# Swapping residues in a nanobody against a DUF3782 protein

The target was a DUF3782 domain-containing protein from the TACK group of archaea, and the sequence used may be just one domain of it.

Target sequence: MLKRLDRHEEQLVKLREDMNRGFELIERRISALGARWGLQTEKAFREGLKGILEKEFGVKIERWIEKDKEGMVYDHPSDVELDVVKDGKTMLIEVSSHVKASDIPIFRRKAEFYEKVTGVRADRLVIVTPYADDRALEMAKEFGIEIYTKV

The site was a patch of helices and neighbouring loops, rich in both acidic and basic side chains, with hydrophobic groups among them. The binder was a nanobody, a single antibody domain with three binding loops called CDRs.

Starting binder: QVQLQESGGGLVQAGGSLRLSCTTSGRTDSLGAMSWFRQAPGEEREFVGAIRLFLGTIYYADSVKGRFTISRDNAKNTFYLQMNSLKTEDTAVYYCAAAHRLRFDRADEVDYWGQGTQVTVSS

Folding the sequences together gives this model.
């Protein structure tokens, strides 16, 4: 039993490292495109992210949208939207044009909502954005949320 | 910041019950999860169970499932571990833990620890 757990852990670490290379490529592309994207549409970032991750690493990104009738995430009824990667592990991705500190707890709430609705715990919480406030970067680190942003 | 204080430990005979309490104080609004861990002599801290603070979902380690129950009283800022059908192998120092991140079953991702309370189960 212990031997099988150690082997499973090693496989999970290797998968995480492969995905990190994909996000580093995205981060460099954001930096190279810089202010030209500005606060461009989140759709463009989502399409670029999908292209890189699917082509480079053979993973599938699916758009997840669920109605939050109780207002659990935003304190009022609304749709909750995430990009989801499932390949043995579950990664939740938030694409945003500008990330403020107040958005960090909301993303953590989205992750809990996802878990409650699907029964699946997320292994990684990731934000992709051209702009993040310094306080958002600090809070994300504290909350165990990875932010990939222009450098 | 966040301070955690355990109580309720002690000596109990096998088959008996104990209830541990963890009182929280300070800025708790940013916490994502609270957990119980335990550490037997010569071993690493072992996850026992956790509660997600936003939606209240509760998780248990397999070794205690069905015997231990987690609950909380938000009015008293208190987090409980009810331990029933205790076994000698449950003997350990029990720690209350809290984290800002959602992952709750790894000691290295805990942000705050209580001082620990000894639970000793005699045969």
């Amino acid at each position: 039993m212990l031997k099988r757990l150690d082997r499973h852990e090693e496989q999970l670490v290797k998968l995480r490292e492969d995905m990190n290379r994909g996000f580093e490529l995205i981060e460099r592309r954001i930096s190279a495109l810089g202010a030209r994207w500005g606060l461009q549409t989140e759709k463009a970032f989502r399409e670029g992210l999908k292209g890189i991750l699917e082509k480079e690493f053979g993973v599938k990104i699916e758009r997840w949208i669920e109605k939050d009738k109780e207002g659990m995430v935003y304190d009022h009824p609304s749709d909750v939207e995430l990009d989801v990667v499932k390949d043995g592990k579950t990664m939740l991705i938030e694409v945003s044009s500008h990330v403020k500190a107040s958005d960090i707890p909301i993303f953590r709430r989205k992750a809990e909502f996802y878990e409650k609705v699907t029964g699946v715990r997320a292994d990684r919480l990731v934000i992709v954005t051209p702009y993040a406030d310094d306080r958002a970067l600090e809070m994300a680190k504290e909350f165990g949320i990875e932010i990939y942003t222009k450098v | 910041q966040v301070q955690l204080q355990e109580s309720g430990g002690g000596l109990v005979q096998a088959g008996g019950s104990l209830r541990l309490s963890c009182t929280t104080s300070g800025r708790t609004d940013s916490l994502g999860a609270m957990s119980w861990f335990r550490q037997a002599p010569g071993e690493e801290r072992e996850f026992v169970g956790a509660i997600r603070l936003f939606l209240g979902t509760i998780y248990y380690a397999d070794s205690v499932k069905g015997r231990f129950t987690i609950s909380r009283d938000n009015a008293k800022n208190t987090f409980y571990l009810q331990m029933n059908s205790l076994k000698t192998e449950d003997t350990a120092v029990y720690y209350c833990a809290a984290a800002h991140r959602l992952r709750f079953d790894r000691a290295d991702e805990v942000d705050y620890w209580g001082q620990g309370t000894q639970v000793t189960v005699s045969s």

Residues are numbered sequentially along each chain, not by an antibody scheme. Every structure here was predicted, and every binding outcome was computed from those models rather than measured.

At the start, CDR1 lay against target Arg108 and Phe143. CDR2 covered target Met72 and the helix bearing Glu112 and Glu115, while CDR3 spanned target Glu142, Arg108 and Arg121. Each mutant carried one or more swaps in the binder and was compared with the baseline, the best design up to that point.

## Leu55→Tyr/Phe104→Tyr

The predicted change in binding for Leu55→Tyr/Phe104→Tyr was a decrease. In CDR2, Leu55 had rested against target Met72, Glu112 and Lys116, with a backbone hydrogen bond to Glu112. Tyrosine lost that bond and the lysine contact, and binder Phe54 lost its packing against Glu112. In CDR3, position 104 traded packing on target Arg121 for a hydrogen bond. The bulkier ring may have unsettled CDR2, but neither swap was tested alone.

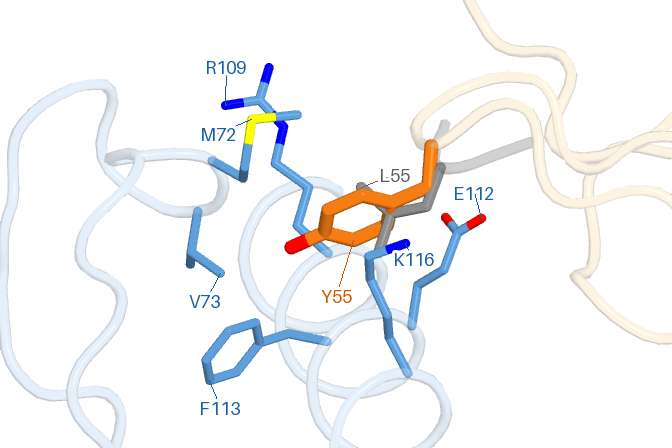
Leu55→Tyr is shown near target Met72, Glu112 and Lys116, with the old side chain gray, the new one orange and target residues blue. These views use one predicted model apiece and draw its polar contacts as dashes; the description keeps to bonds found in a majority of the models.

## Arg101→Gly

Versus the baseline, Arg101→Gly was predicted to bind worse. This CDR3 arginine had lain along target Phe143 and Gly144, whereas glycine only grazed Phe143. CDR1 picked up contacts, but binder His100 lost its hydrogen bond to target Glu142, and binder Leu102 left target Arg108. Removing the side chain probably cost packing and loosened the loop.

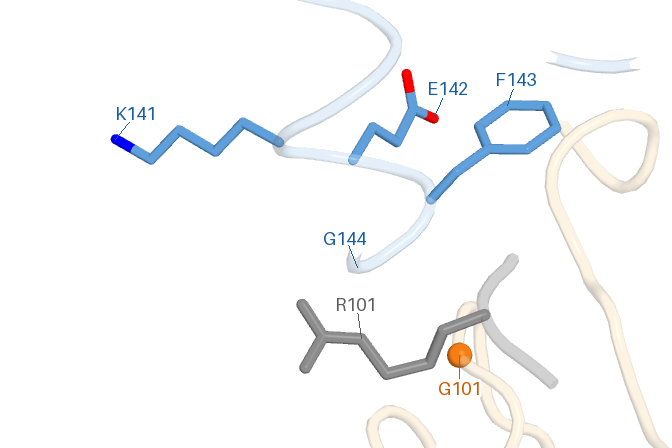
Arg101→Gly is shown beside target Glu142, Phe143 and Gly144.

## Ser30→Asp

With Ser30→Asp, interaction with the target was predicted to be strongly disfavoured. In CDR1, Ser30 had touched target Phe143 and hydrogen-bonded through its backbone to target Arg108. The mutant could not be placed reliably. One plausible reason is that a carboxylate is costly to strip of water beside an aromatic ring, even with an arginine nearby.

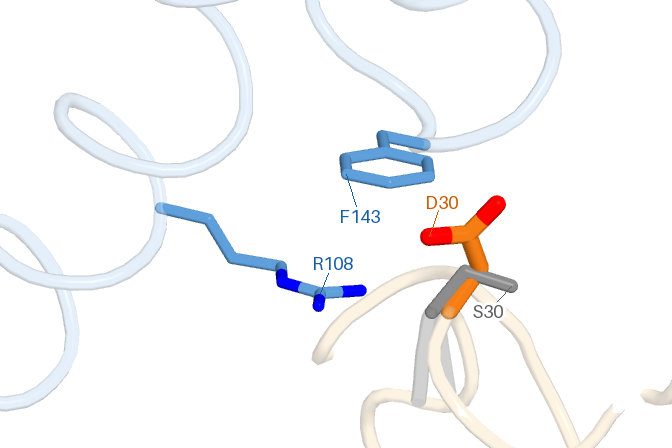
Ser30→Asp is shown with target Arg108 and Phe143.

## His100→Leu/Arg101→Thr

The His100→Leu/Arg101→Thr mutant underperformed the baseline in computed binding. In CDR3, Leu100 kept the backbone hydrogen bond to target Arg108, but lost histidine's bond to target Glu142 and its packing on Glu142 and Phe143. Thr101 still met target Phe143 but no longer reached Gly144. Either loss could have mattered.

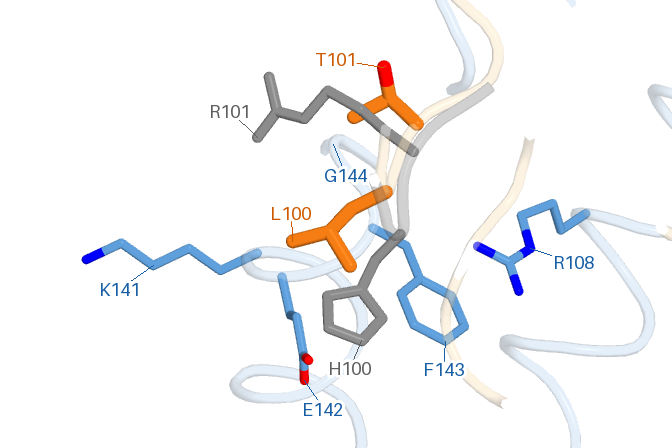
His100→Leu/Arg101→Thr is shown near target Arg108, Glu142, Phe143 and Gly144.

## Ser30→Asp/Arg52→Asn/Leu102→Tyr/Phe104→Tyr

After Ser30→Asp/Arg52→Asn/Leu102→Tyr/Phe104→Tyr, the nanobody was expected to bind much more loosely. In CDR2, Arg52 had formed a salt bridge with target Glu115, which neutral asparagine cannot do. In CDR3, Leu102 had fitted against target Arg108, Ala111 and Glu112, and binder Phe104 against target Arg121. No dependable pose emerged. Since Ser30→Asp was very damaging alone, the result said little about its companions.

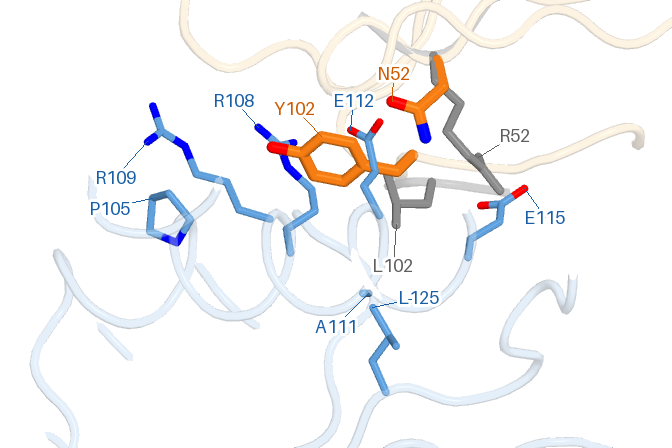
Leu102→Tyr and Arg52→Asn are laid onto the earlier design's pose, near target Arg108, Ala111, Glu112 and Glu115.

## Leu31→Asp

For Leu31→Asp, the computed effect on binding was a large decrease. This CDR1 leucine had only brushed target Arg108, and the mutant's placement was uncertain, so the contacts did not explain the drop. Aspartate may have disturbed the loop's shape or been repelled by target Glu112.

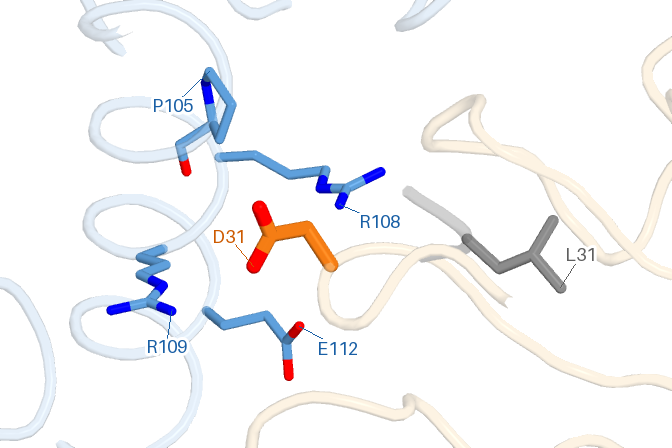
Leu31→Asp is laid onto the earlier design's pose, beside target Pro105, Arg108, Arg109 and Glu112.

## Gly32→Asp/His100→Gln

Compared with the baseline, Gly32→Asp/His100→Gln was modelled as binding worse, with no trustworthy pose. In CDR1, Gly32 had made glancing contact with target Arg108 and Glu112, so aspartate could have added bulk and like charge near the glutamate. Glutamine might also have failed to reproduce the contacts of binder His100 with target Glu142 and Phe143.

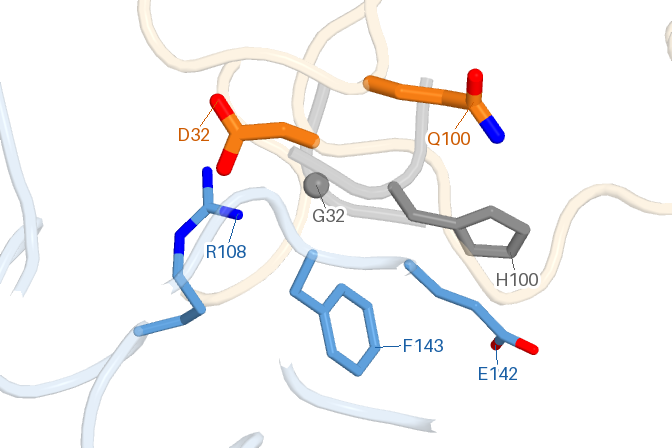
Gly32→Asp/His100→Gln is shown with target Arg108, Glu142 and Phe143.

## Phe54→Glu

Under Phe54→Glu, association with the target was heavily disfavoured in the prediction. This CDR2 ring had nestled against target Met72, Arg109 and Glu112, and without it the binder had no clear placement. Long charged side chains have hydrocarbon stems on which a ring can pack. Glutamate probably gave up that packing while bringing negative charge toward target Glu112.

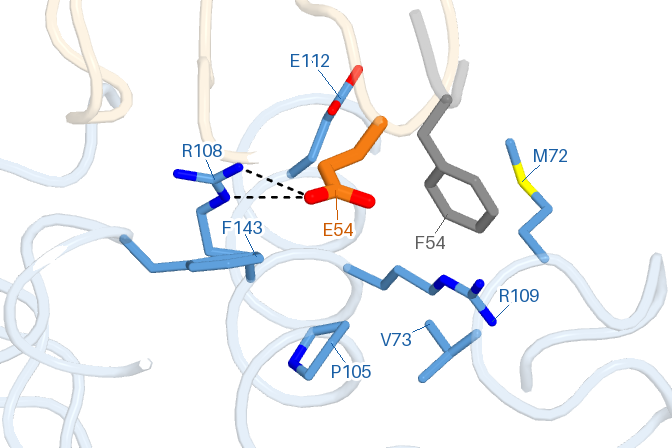
Phe54→Glu is shown among target Met72, Arg109 and Glu112.

## Arg101→Lys

The predicted binding of Arg101→Lys roughly paralleled the baseline. Lysine lay against target Phe143 and Gly144 just as arginine had, suggesting that either long, basic side chain could serve in this part of CDR3. The swap was not kept.

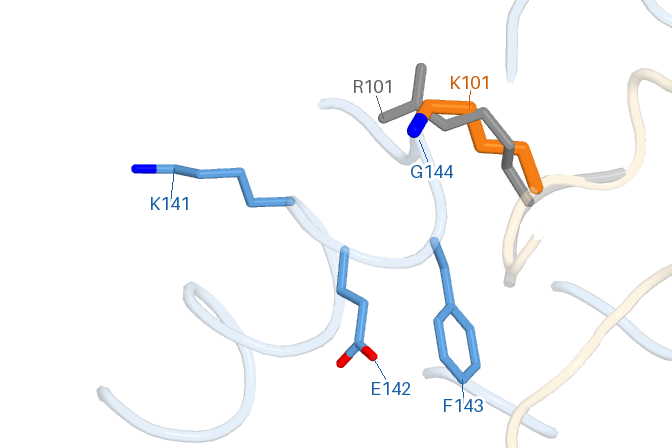
Arg101→Lys is shown next to target Phe143 and Gly144.

## Leu55→Tyr/Leu102→Glu

Following Leu55→Tyr/Leu102→Glu, much looser binding was expected. Both leucines had leaned on the target helix around Glu112, and the mutant's contacts could not be assigned with confidence. An acid at binder position 102 plausibly clashed in charge with that glutamate, although the tyrosine may have contributed. The starting design remained the baseline.

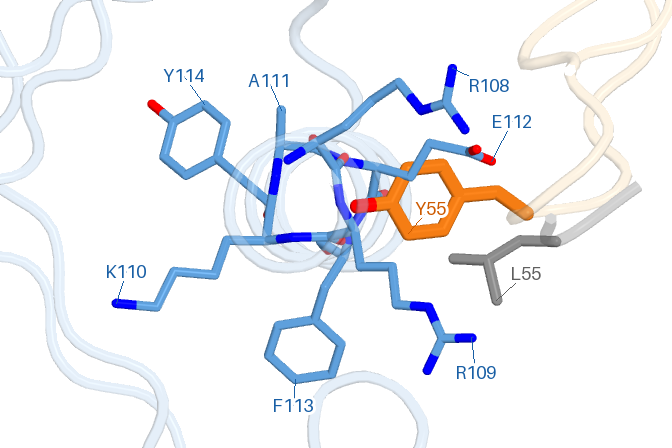
Leu55→Tyr is laid onto the earlier design's pose, with target Arg108 through Tyr114.

## Thr57→Ile

The predicted change in binding for Thr57→Ile was an increase. This CDR2 threonine had made no lasting contact, whereas isoleucine settled against target Glu115 and Lys116. Both amino acids branch at the beta carbon, so the swap probably preserved the local backbone while extending a nonpolar surface onto those side-chain stems. This mutant became the baseline.

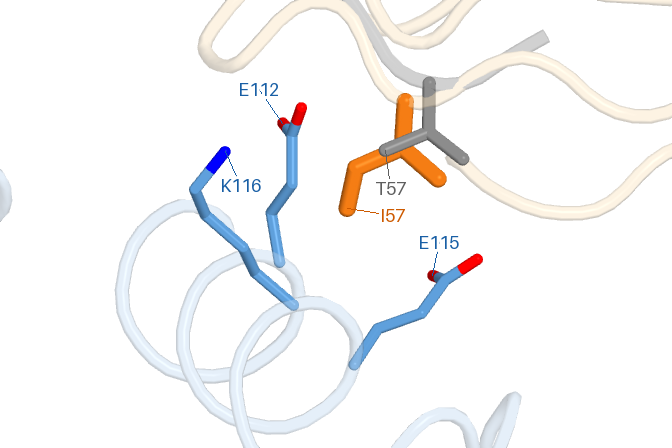
Thr57→Ile is shown beside target Glu112, Glu115 and Lys116.

## Asp29→Ser

Versus the new baseline, Asp29→Ser was predicted to bind about equally well. Neither residue at this CDR1 position engaged the target consistently. Binder Ile57 gained contact with target Glu112, to no evident benefit, and the baseline stayed as it was.

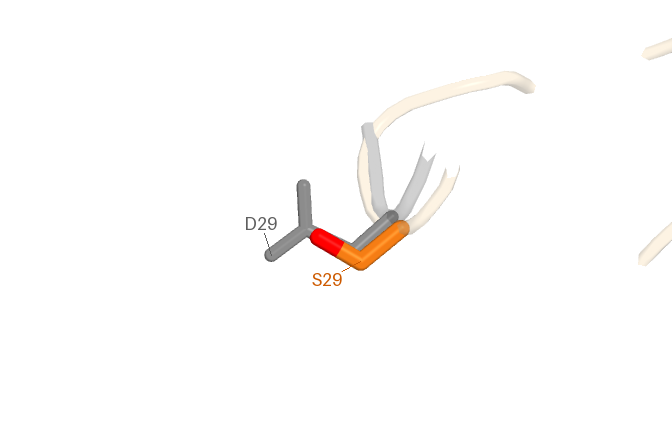
Asp29→Ser is shown with no target residue near enough to draw.

## Asp29→Ser/Ser30→Gly/His100→Lys/Leu102→Met

With Asp29→Ser/Ser30→Gly/His100→Lys/Leu102→Met, interaction with the target was predicted to be favoured. Binder Ser29 now hydrogen-bonded to target Glu142. Binder Gly30 and Lys100 kept the backbone bonds to target Arg108, though both positions lost target Phe143 and position 100 also lost Glu142.

Binder Met102 retained target Ala111, but exchanged Arg108 and Glu112 for Ala122, Asp123 and Leu125, perhaps because its flexible, unbranched chain reached where leucine could not. Binder Arg52 gained a hydrogen bond to the backbone of target Ala122. Binder Arg103 added packing on target Asp123, but approached the like-charged target Lys89. No single swap could be credited, and all four entered the baseline.

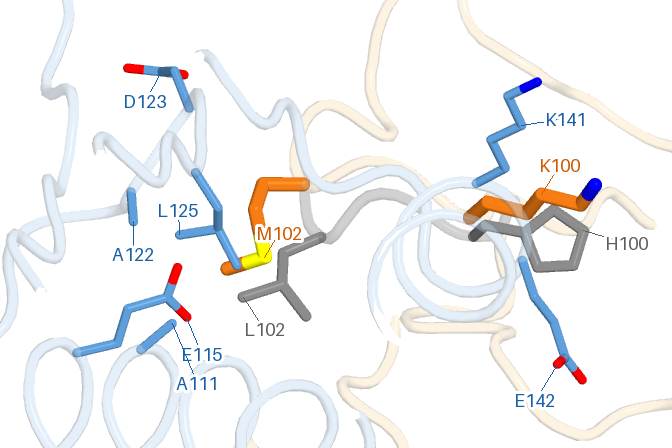
Leu102→Met and His100→Lys are shown with the old binder laid onto the new pose, near target Ala111, Ala122, Leu125 and Glu142.

## Ser29→Phe/Gly30→Ser/Gly32→Ala/Arg52→Tyr

The Ser29→Phe/Gly30→Ser/Gly32→Ala/Arg52→Tyr mutant fell far short of the baseline in computed binding, and its pose was unreliable. Phenylalanine lacked serine's hydroxyl for bonding to target Glu142, and tyrosine could not replace the salt bridge to target Glu115. These were plausible causes, but could not be separated from the swaps at binder positions 30 and 32, beside target Arg108.

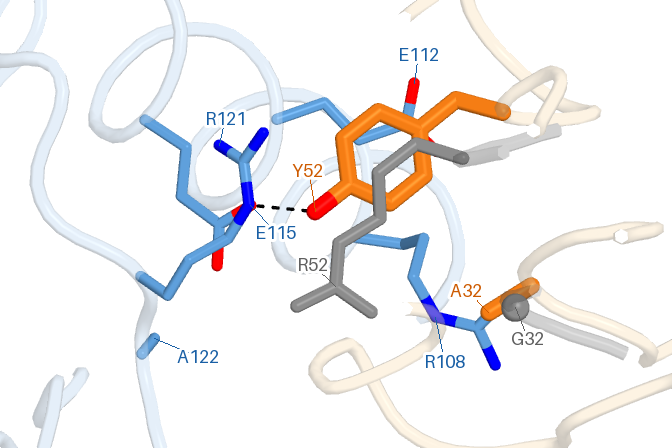
Arg52→Tyr and Gly32→Ala are shown with target Arg108, Glu112, Glu115 and Ala122.

## Gly30→Ala/Gly32→Ala/Arg52→Glu/Lys100→Gly

After Gly30→Ala/Gly32→Ala/Arg52→Glu/Lys100→Gly, the nanobody was expected to bind far more loosely. No convincing complex was obtained. Reversing the charge at binder position 52 would have set an acid against target Glu112 and Glu115, a likely source of repulsion. The swaps at binder positions 30 and 100 might also have disturbed the backbone bonds to target Arg108.

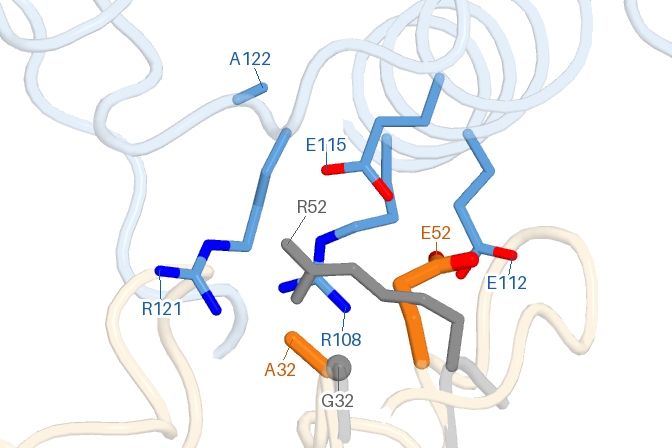
Arg52→Glu and Gly32→Ala are laid onto the earlier design's pose, near target Arg108, Glu112 and Glu115.

## Gly32→Ala/Arg103→Thr

For Gly32→Ala/Arg103→Thr, the computed effect on binding was an increase. In CDR1, Ala32 packed against target Arg108, which glycine had only skimmed. In CDR3, Arg103 had packed and formed a salt bridge with target Asp123, but also sat near positively charged target Arg16 and Lys89. Threonine instead hydrogen-bonded to the Asp123 backbone, while binder Met102 lost contact with target Ala111.

Added packing, relief of repulsion or both may have outweighed the losses, and both swaps were kept. Gly32→Ala had also appeared in two mutants with much weaker predicted binding, a reminder that a group's outcome cannot be assigned to each member.

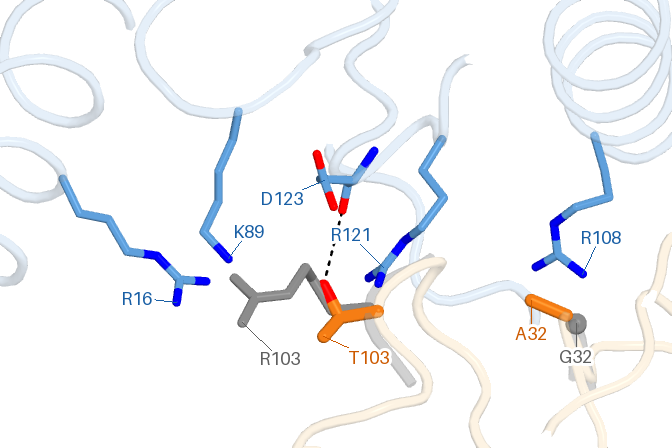
Gly32→Ala/Arg103→Thr is shown with target Arg16, Lys89, Arg108 and Asp123.

## The final design

That last mutant was the best overall: QVQLQESGGGLVQAGGSLRLSCTTSGRTSGLAAMSWFRQAPGEEREFVGAIRLFLGIIYYADSVKGRFTISRDNAKNTFYLQMNSLKTEDTAVYYCAAAKRMTFDRADEVDYWGQGTQVTVSS

It carried Asp29→Ser/Ser30→Gly/Gly32→Ala/Thr57→Ile/His100→Lys/Leu102→Met/Arg103→Thr and was predicted to bind far better than the start. Its confidently modelled interface also included salt bridges from binder Arg27 to target Glu142 and from binder Glu109 to target Arg16.

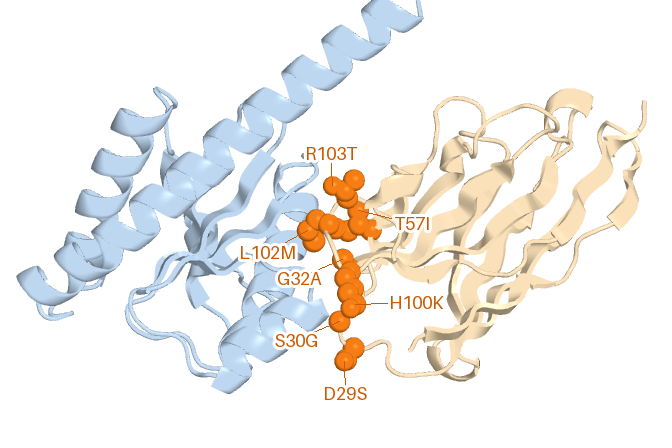
The whole final complex is shown with the target pale blue, the binder pale orange and side chains that differ from the start as orange spheres.

## What this target wants from a binder

In CDR2, the predictions favoured hydrophobic side chains, with Phe54, Leu55 and Ile57 covering target Met72 and the stems of the charged helix residues. They also favoured keeping binder Arg52 opposite target Glu115, although it was only ever replaced alongside other swaps.

In CDR1, the preferred combination had small residues at positions 29, 30 and 32. Target Arg108 was held largely through the binder's backbone, at positions 30 and 31 and at CDR3 position 100. Further along CDR3, the predictions favoured arginine or lysine at 101 and, within combined swaps, flexible methionine at 102 and neutral, polar threonine at 103. Binder Phe104 and Asp105 supplied packing and an opposite charge for target Arg121.

The predictions argued most clearly against acids at binder positions 30, 31 and 54 and against removing the side chain at 101. Acids at 32, 52 and 102 and tyrosine at 55 were also suspect, though only from combined swaps. Despite the site's many basic residues, every mutant that introduced an acid was predicted to bind worse.